# Side-chain swaps in a minibinder against an Aspidochirotida lectin

The target was a lectin from Aspidochirotida, with the sequence: MIRKGGLATIFLIICGLGQLCDAQVEAQCPPHWTFWRRHCYRFINNPRLSWLSAEQYCNRLVPGELPHLVSIDSELENTIVRALVDNLREPSSARRHSWMGYNEIVRERNWVWSDQSRSYYSKWERGQPNNSGVDQDCGGLINSGAWDDLVCSLRLPFTCKM

The starting minibinder had the sequence: MLEDFLKGEKFFRERLQELIQFYKETSEQLANSGDGKERKELRQELKDIYDGYVIVLKFMIANTERFIEQVKAAQ

Here is the predicted structure of the unmutated complex.
């Protein structure tokens, strides 16, 4: 009926070789979300949406939860989010942006996260935010890992976090 | 096709190298810490870095599988 000794040993070895341990980590998030550090993340390459529409899309994506555009609280988290974005894009040397939750929509020069994270971490590209254009009040992650201030009406891919 | 795949692999390898560097730095901090609360936080950070490394490895495997399917479809 049930063999325990050999299967238990094989199960632990397989877990050490990767597959079953990975499934356990992913069970803490809905399908298509990646679990890391008590959060779930999902990159949305389509649809491409304005900052506000992307935020609202995230808000409604999982019934019973309230996902937001991603907040990035550390260099380590920036590395993980960058890898998520790169996994779902075609390989390219082209400069590409994706939305994050950082914005100054309510008050200029007062950058806040849409999920109300109190983090002071930032990784602005040199000279950014430069506030050079009207409506450059929304933050985007560049494929290099740095951040850029962008016109909020641009239609971009985005990452949700919950 | 092959060149684009190799660029993607290089990109993920660079992320793995960054995570390895985070691990080394955090390990050194833990080795030099005597404060119990700090040590607990550093051990959790090491786990978070390891979990991130595993995530990137999964992405590299998926990228390779997608490339293999593209090659098969061209035949």
């Amino acid at each position: 009926m049930i063999r325990k000794g050999g299967l238990a040993t094989i199960f632990l070895i397989i877990c050490g070789l990767g597959q079953l341990c990975d499934a356990q980590v992913e069970a803490q998030c809905p399908p298509h979300w990646t679990f890391w550090r008590r959060h779930c993340y999902r990159f949305i390459n389509n649809p491409r949406l304005s900052w506000l529409s992307a935020e609202q899309y995230c808000n409604r994506l999982v019934p019973g939860e309230l996902p937001h555009l991603v907040s990035i609280d550390s260099e380590l988290e920036n590395t993980i989010v960058r890898a998520l974005v790169d996994n779902l894009r075609e390989p390219s040397s082209a400069r590409r942006h994706s939305w994050m939750g950082y914005n100054e929509i309510v008050r200029e020069r007062n950058w806040v996260w849409s999920d109300q994270s109190r983090s002071y971490y930032s990784k602005w590209e040199r000279g950014q935010p430069n506030n050079s254009g009207v409506d450059q009040d929304c933050g985007g992650l560049i494929n290099s890992g740095a951040w850029d201030d962008l016109v909020c009406s641009l239609r971009l891919p985005f990452t949700c976090k919950m | 096709m092959l060149e684009d795949f190799l660029k993607g692999e290089k990109f993920f390898r660079e992320r793995l190298q960054e995570l390895i560097q985070f691990y080394k730095e955090t390990s050194e901090q833990l080795a030099n810490s005597g404060d119990g609360k700090e040590r607990k936080e550093l051990r959790q950070e090491l786990k978070d870095i390891y979990d991130g490394y595993v995530i990137v490895l999964k992405f590299m495997i998926a990228n390779t599988e997608r490339f293999i399917e593209q090659v098969k479809a061209a035949q």

All structures and binding effects described here were predicted by computation, and none was measured in the laboratory.

1. The first mutant, R66L in binder helix 2, was inferior to the starting design by the score. The arginine had no consistent partner on the target, and the leucine only grazed target R89. These contacts did not explain the loss, and the starting design remained the incumbent.

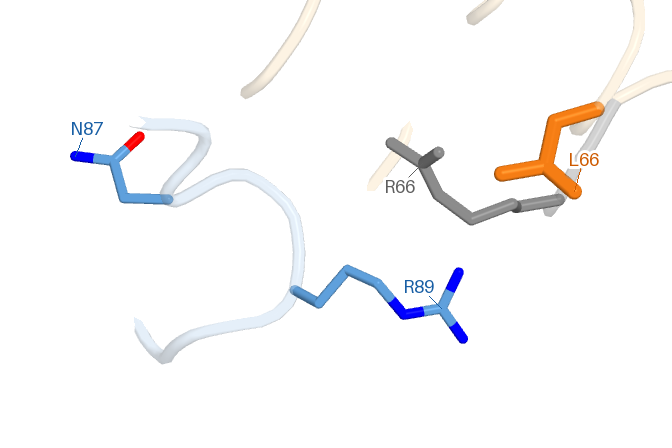
R66L near target N87 and R89, with the old side chain in gray, the new one in orange and target residues in blue. Here and below, any dashes link polar atoms that lie close in one sampled model; some don't hold up in repeat predictions, and the text doesn't count them.

2. With F59I, also in helix 2, predicted affinity rose. The phenylalanine had rested against A83, L84 and N87 on a target helix. Isoleucine kept A83 and N87 but gave up L84, while binder F12 gained a contact with target A83. In this background, the swap may have let the neighbouring side chains settle more comfortably. F59I was carried forward.

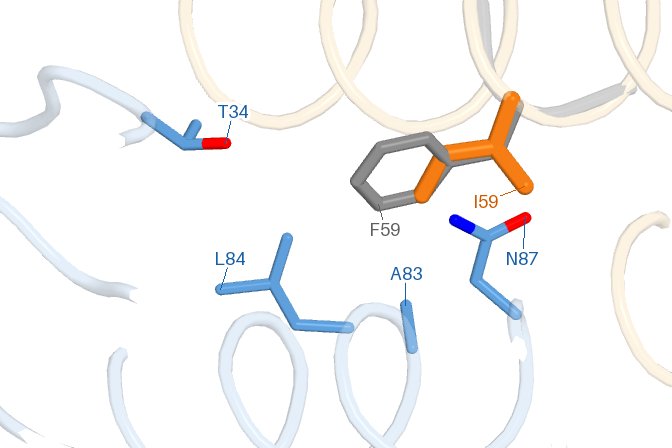
F59I with target T34, A83, L84 and N87.

3. F11K, in helix 1, left predicted affinity about where it was. The ring's packing against target R82 and D86 disappeared, and the lysine lay near the like charge of target R96. Meanwhile binder R15 gained a salt bridge to target D86, and binder N63 a hydrogen bond to target N87, which perhaps made up the difference. The swap was not kept.

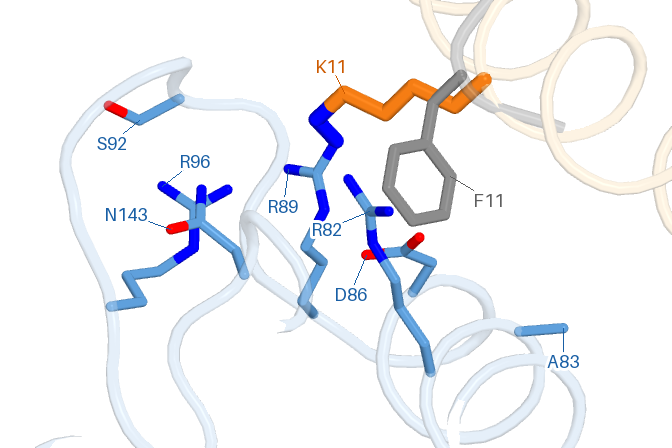
F11K among target residues including R82, D86 and R96.

4. The helix 2 mutant E45M+I49L was far less likely to bind, by the model. In the incumbent, E45 formed a salt bridge with target R37, and I49 made a hydrophobic contact with target L76. The mutant could not be placed reliably on the target. Losing the charge pair was a plausible cause, but its effect could not be separated from the change of shape at position 49.

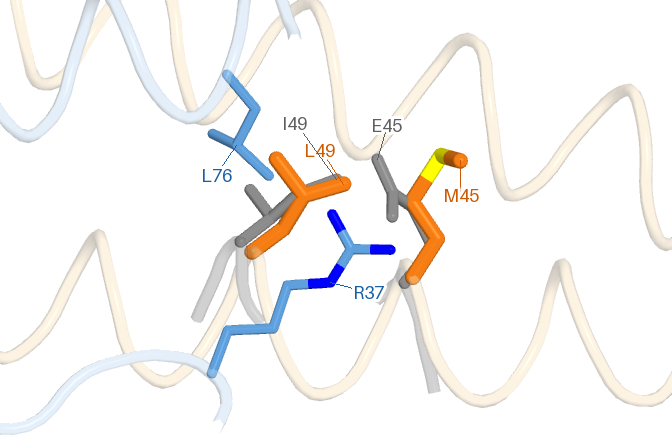
E45M+I49L with target R37 and L76.

5. F11W+D51G changed one residue in each of helices 1 and 2, and the modelled interface deteriorated sharply. Tryptophan retained target R82 and D86 and reached A83, which binder F12 ceased to contact. Position 51 only brushed target W36, before and after. The larger ring may have crowded its neighbour, or glycine may have destabilised helix 2, but neither swap was tested alone.

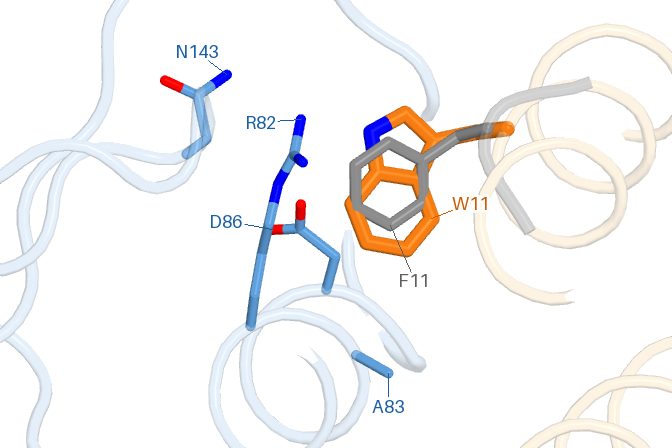
F11W beside target R82, A83 and D86.

6. Predicted affinity fell steeply with F11E+I49F. Binder F11 had lain against target R82 and D86, and binder I49 against target L76, but the mutant had no dependable binding geometry to compare with these. A carboxylate near target D86 could have been repelled, and a phenyl ring could have been too bulky beside L76. Both explanations remained conjecture.

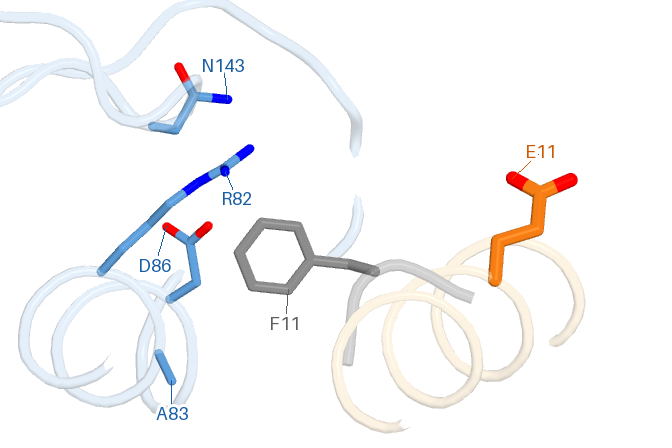
F11E laid onto the earlier design's pose, near target R82, A83 and D86.

7. The single swap D48R, in helix 2, made the design far less likely to bind, by the model. The aspartate had nestled against target W36 and R37, with a backbone hydrogen bond to W36 and a salt bridge to R37. With arginine, no convincing arrangement of the complex emerged. Reversing the charge probably turned attraction to R37 into repulsion.

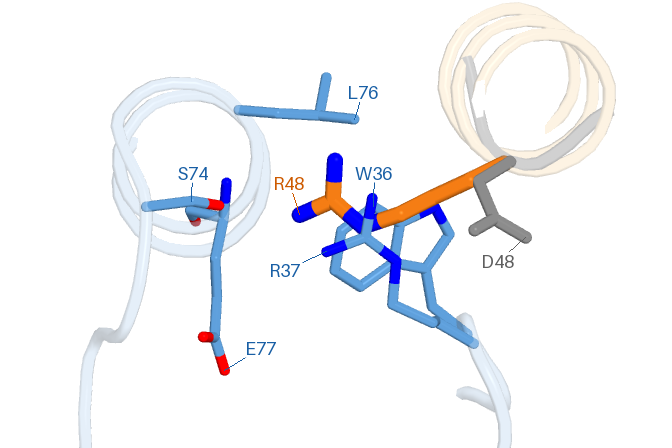
D48R laid onto the earlier design's pose, with target W36, R37, L76 and E77.

8. D48M+I59Y was greatly inferior by the score. Methionine preserved the backbone hydrogen bond to target W36 and still leaned on R37, but lost the salt bridge and the packing against W36. Tyrosine exchanged target A83 and N87 for L84 and a hydrogen bond to T34. Binder F11 also picked up target A83, and binder R66 approached the like charge of target R89. The result was consistent with a need for an acid at position 48, although the tyrosine could have contributed.

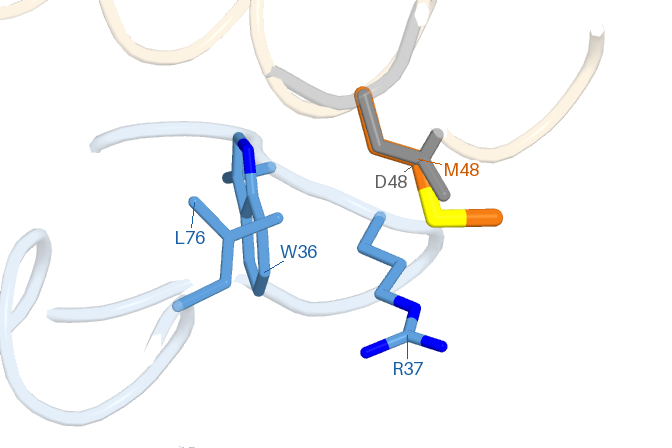
D48M with target W36, R37 and L76, the old binder laid onto the new pose.

9. G8R, in helix 1, was roughly level with the incumbent by the score. Where glycine had made no lasting contact, arginine hydrogen-bonded to the backbone of target N87 and R89 and lay against P91. The cost of ordering a long, flexible side chain may have cancelled these additions. The F59I design stayed on as the incumbent.

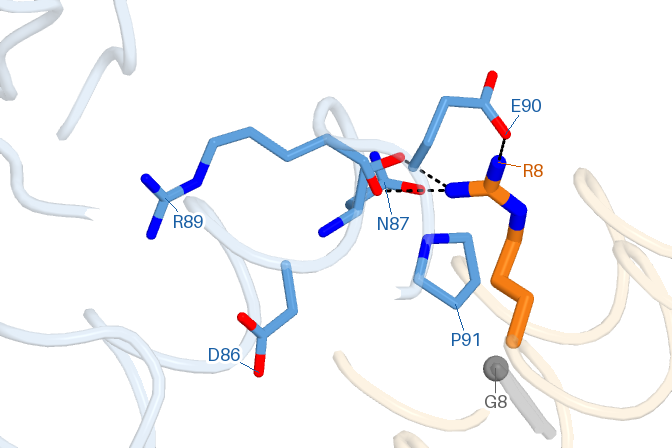
G8R with target N87, R89 and P91.

10. The modelled interface deteriorated with I55V+K58Q in helix 2. Valine touched the same target strand residues as isoleucine, T34 and W36, and neither lysine nor glutamine at position 58 engaged the target consistently. The shorter valine might have fitted less snugly or supported the helix less well, but the contacts themselves showed no cause.

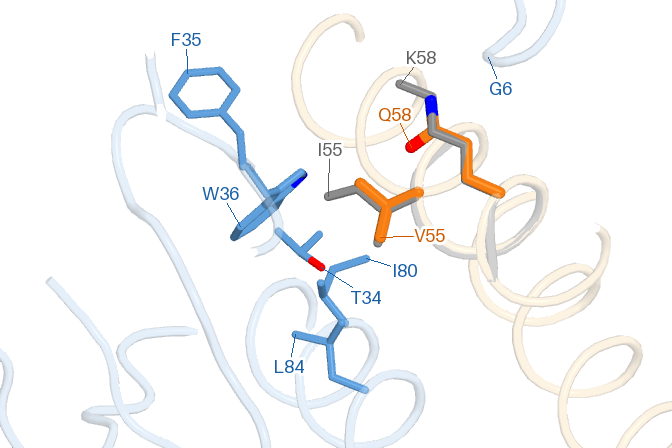
I55V+K58Q with target T34, F35 and W36, the old binder laid onto the new pose.

11. On swapping R15M in helix 1, predicted affinity fell. The arginine had sat against target R82 despite their shared positive charge. Methionine removed that apparent conflict, kept the contact and added target A83, so the loss was not obvious from the contacts. Possibly the arginine was useful for its attraction to target D86, with which it had paired in the F11K mutant.

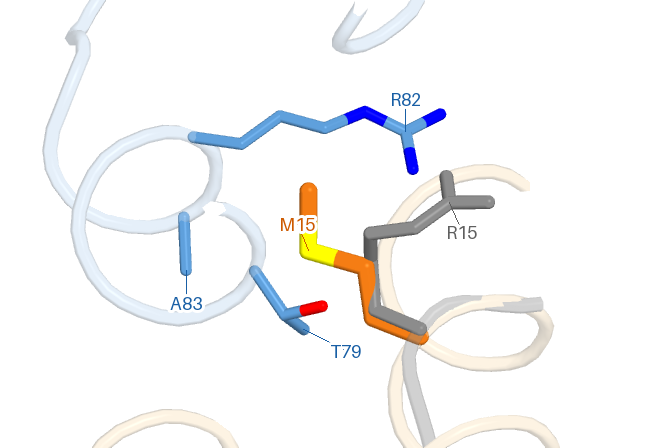
R15M beside target T79, R82 and A83.

12. D4V+V56A was less likely to bind than the incumbent, by the model. Near the start of helix 1, valine turned a glancing contact with target P91 into fuller packing against R89 and P91. Position 56 in helix 2 stayed at the fringe of target A83, and binder I59 gained target L84. These extra contacts may have been outweighed by losing an acid near target R89, or by poorer packing within the binder.

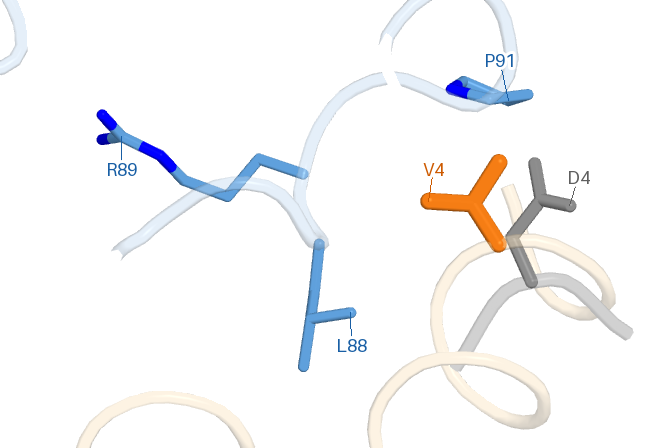
D4V near target L88, R89 and P91.

13. F22K, further along helix 1, proved inferior by the score. The phenylalanine had covered target E75 and L76, whereas lysine found no stable partner, even with the acidic E75 nearby. This patch seemed to favor a broad, largely nonpolar surface over a flexible opposite charge.

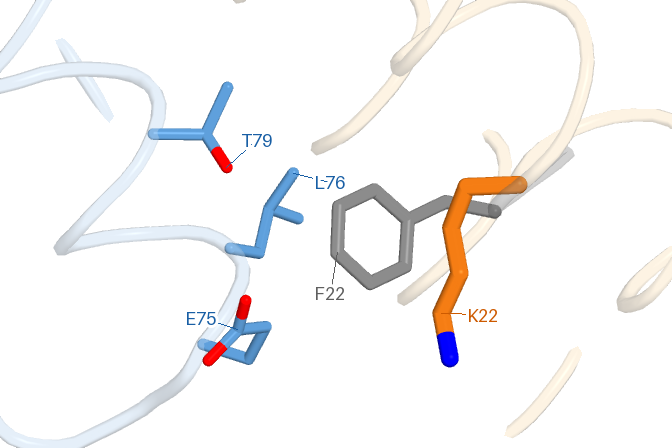
F22K with target E75, L76 and T79.

14. With F22G+E45A, the modelled interface deteriorated severely. Glycine lost the ring's contacts with target E75 and L76, alanine lost the salt bridge to target R37, and neither made a replacement. The drop was larger than for F22K, which could have reflected the missing charge pair, glycine's tendency to loosen a helix, or both.

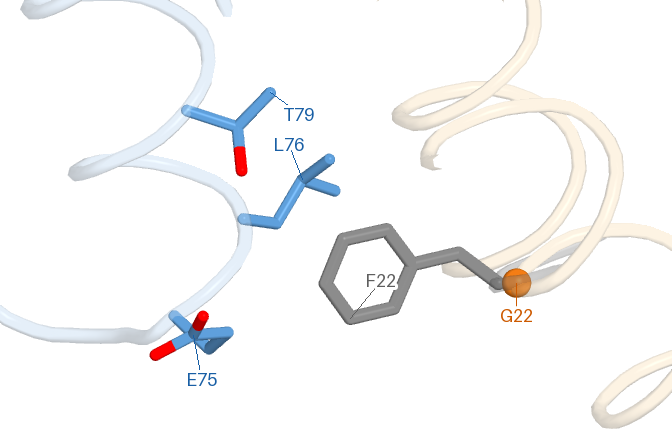
F22G with target E75, L76 and T79.

15. Predicted affinity rose with F12L in helix 1. Leucine met target A83 just as phenylalanine had, and binder I59 now also reached target L84. The smaller hydrophobic side chain presumably allowed a closer fit along the target helix. The mutant, carrying F12L+F59I, became the incumbent.

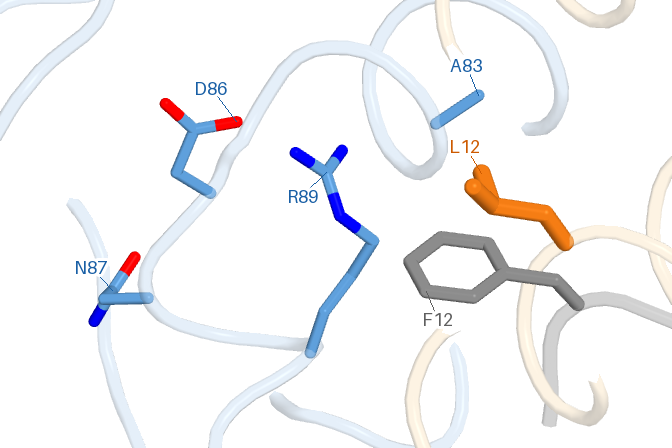
F12L beside target A83, D86, N87 and R89.

16. G8R+I59M was superior to that incumbent by the score. Arginine, in place of the unengaged glycine, hydrogen-bonded to the backbone of target D86, N87 and R89 and lay along N87 and P91. Its guanidinium group was chemically suited to this spot, since the end of a helix exposes backbone carbonyls. Methionine kept target A83 and L84 and added N87. Binder D4 gained a hydrogen bond to target S92, binder F11 traded target R82 for P91 and R96, and binder L12 left target A83. G8R alone had been neutral earlier, so the gain may have come from methionine, or from arginine in its new surroundings. Both swaps were carried forward.

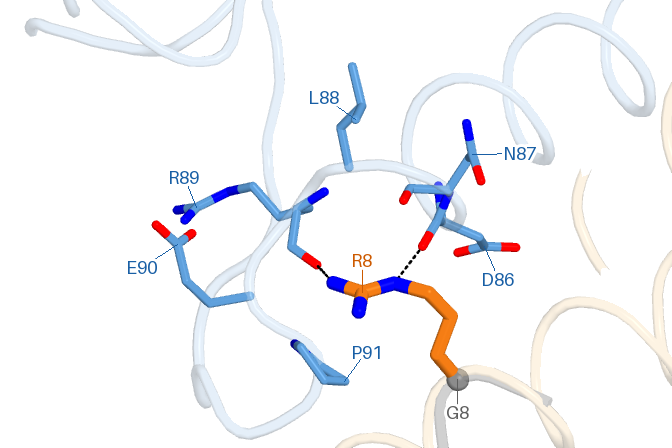
G8R with target D86, N87, R89 and P91.

17. F22Y made no appreciable difference to predicted affinity. Tyrosine maintained the ring contacts with target E75 and L76, and replaced packing against T79 with a hydrogen bond to it. Together with the lysine and glycine mutants, this suggested that the ring mattered and the hydroxyl was optional. The incumbent kept F22.

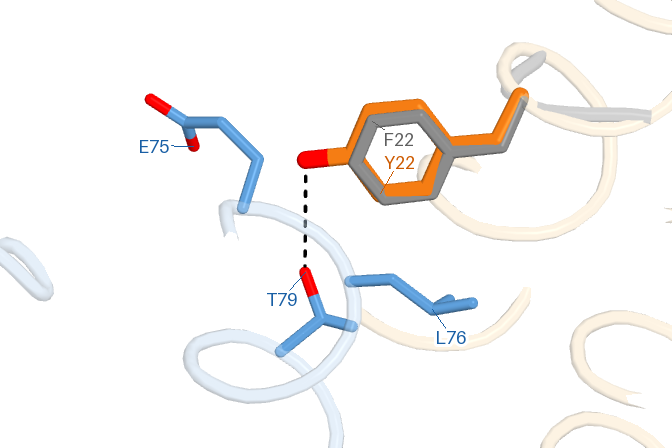
F22Y with target E75, L76 and T79.

18. D4E+M59F was about as likely to bind as the incumbent, by the model. Glutamate stayed against target P91 but lost the hydrogen bond to S92, while phenylalanine met target A83, L84 and N87 as methionine had. Phenylalanine at position 59 therefore appeared tolerable in this setting, arguing against a simple size limit there. Neither swap was adopted.

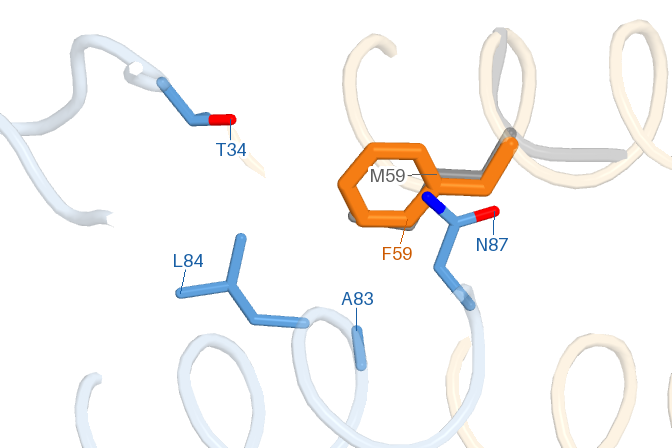
M59F with target T34, A83, L84 and N87.

The best design overall was mutant 16, which differed from the start by G8R+F12L+F59M. It was far superior to the starting design by the score, and its interface was predicted with confidence.

Its sequence was: MLEDFLKREKFLRERLQELIQFYKETSEQLANSGDGKERKELRQELKDIYDGYVIVLKMMIANTERFIEQVKAAQ

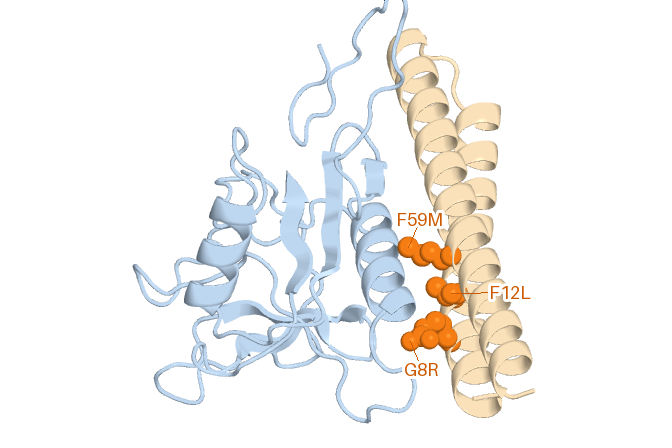
The final complex, with the target in pale blue, the binder in pale orange and the side chains that differ from the start as orange spheres.

The predictions favored a binder that covered the target helix from E75 to N87 and held the features on either side. Along that helix, they favored an aromatic ring at binder position 22 over target E75 and L76, supported by hydrophobic binder L19 and I49 against target T79 and L76, respectively. Leucine was preferred to phenylalanine at position 12. Position 59 suited a hydrophobic side chain against target A83, L84 and N87, with the best shape apparently depending on its neighbours. In the final model, binder R15 and E18 added salt bridges to target D86 and R82, respectively.

At the loop beyond the helix, binder R8 bonded to the target backbone, while binder D4 and K7 engaged target P91 and S92. Binder F11 lay there too, though it had tolerated lysine in an earlier background. At target T34, W36 and R37, the predictions favored keeping binder I55 and, above all, the acidic D48. They disfavored a positive charge at position 48, loss of the ring at 22, methionine at 15 and leucine at 66. Mutants that removed binder E45 or put a new glycine into a helix also fared very poorly, though always alongside a second swap.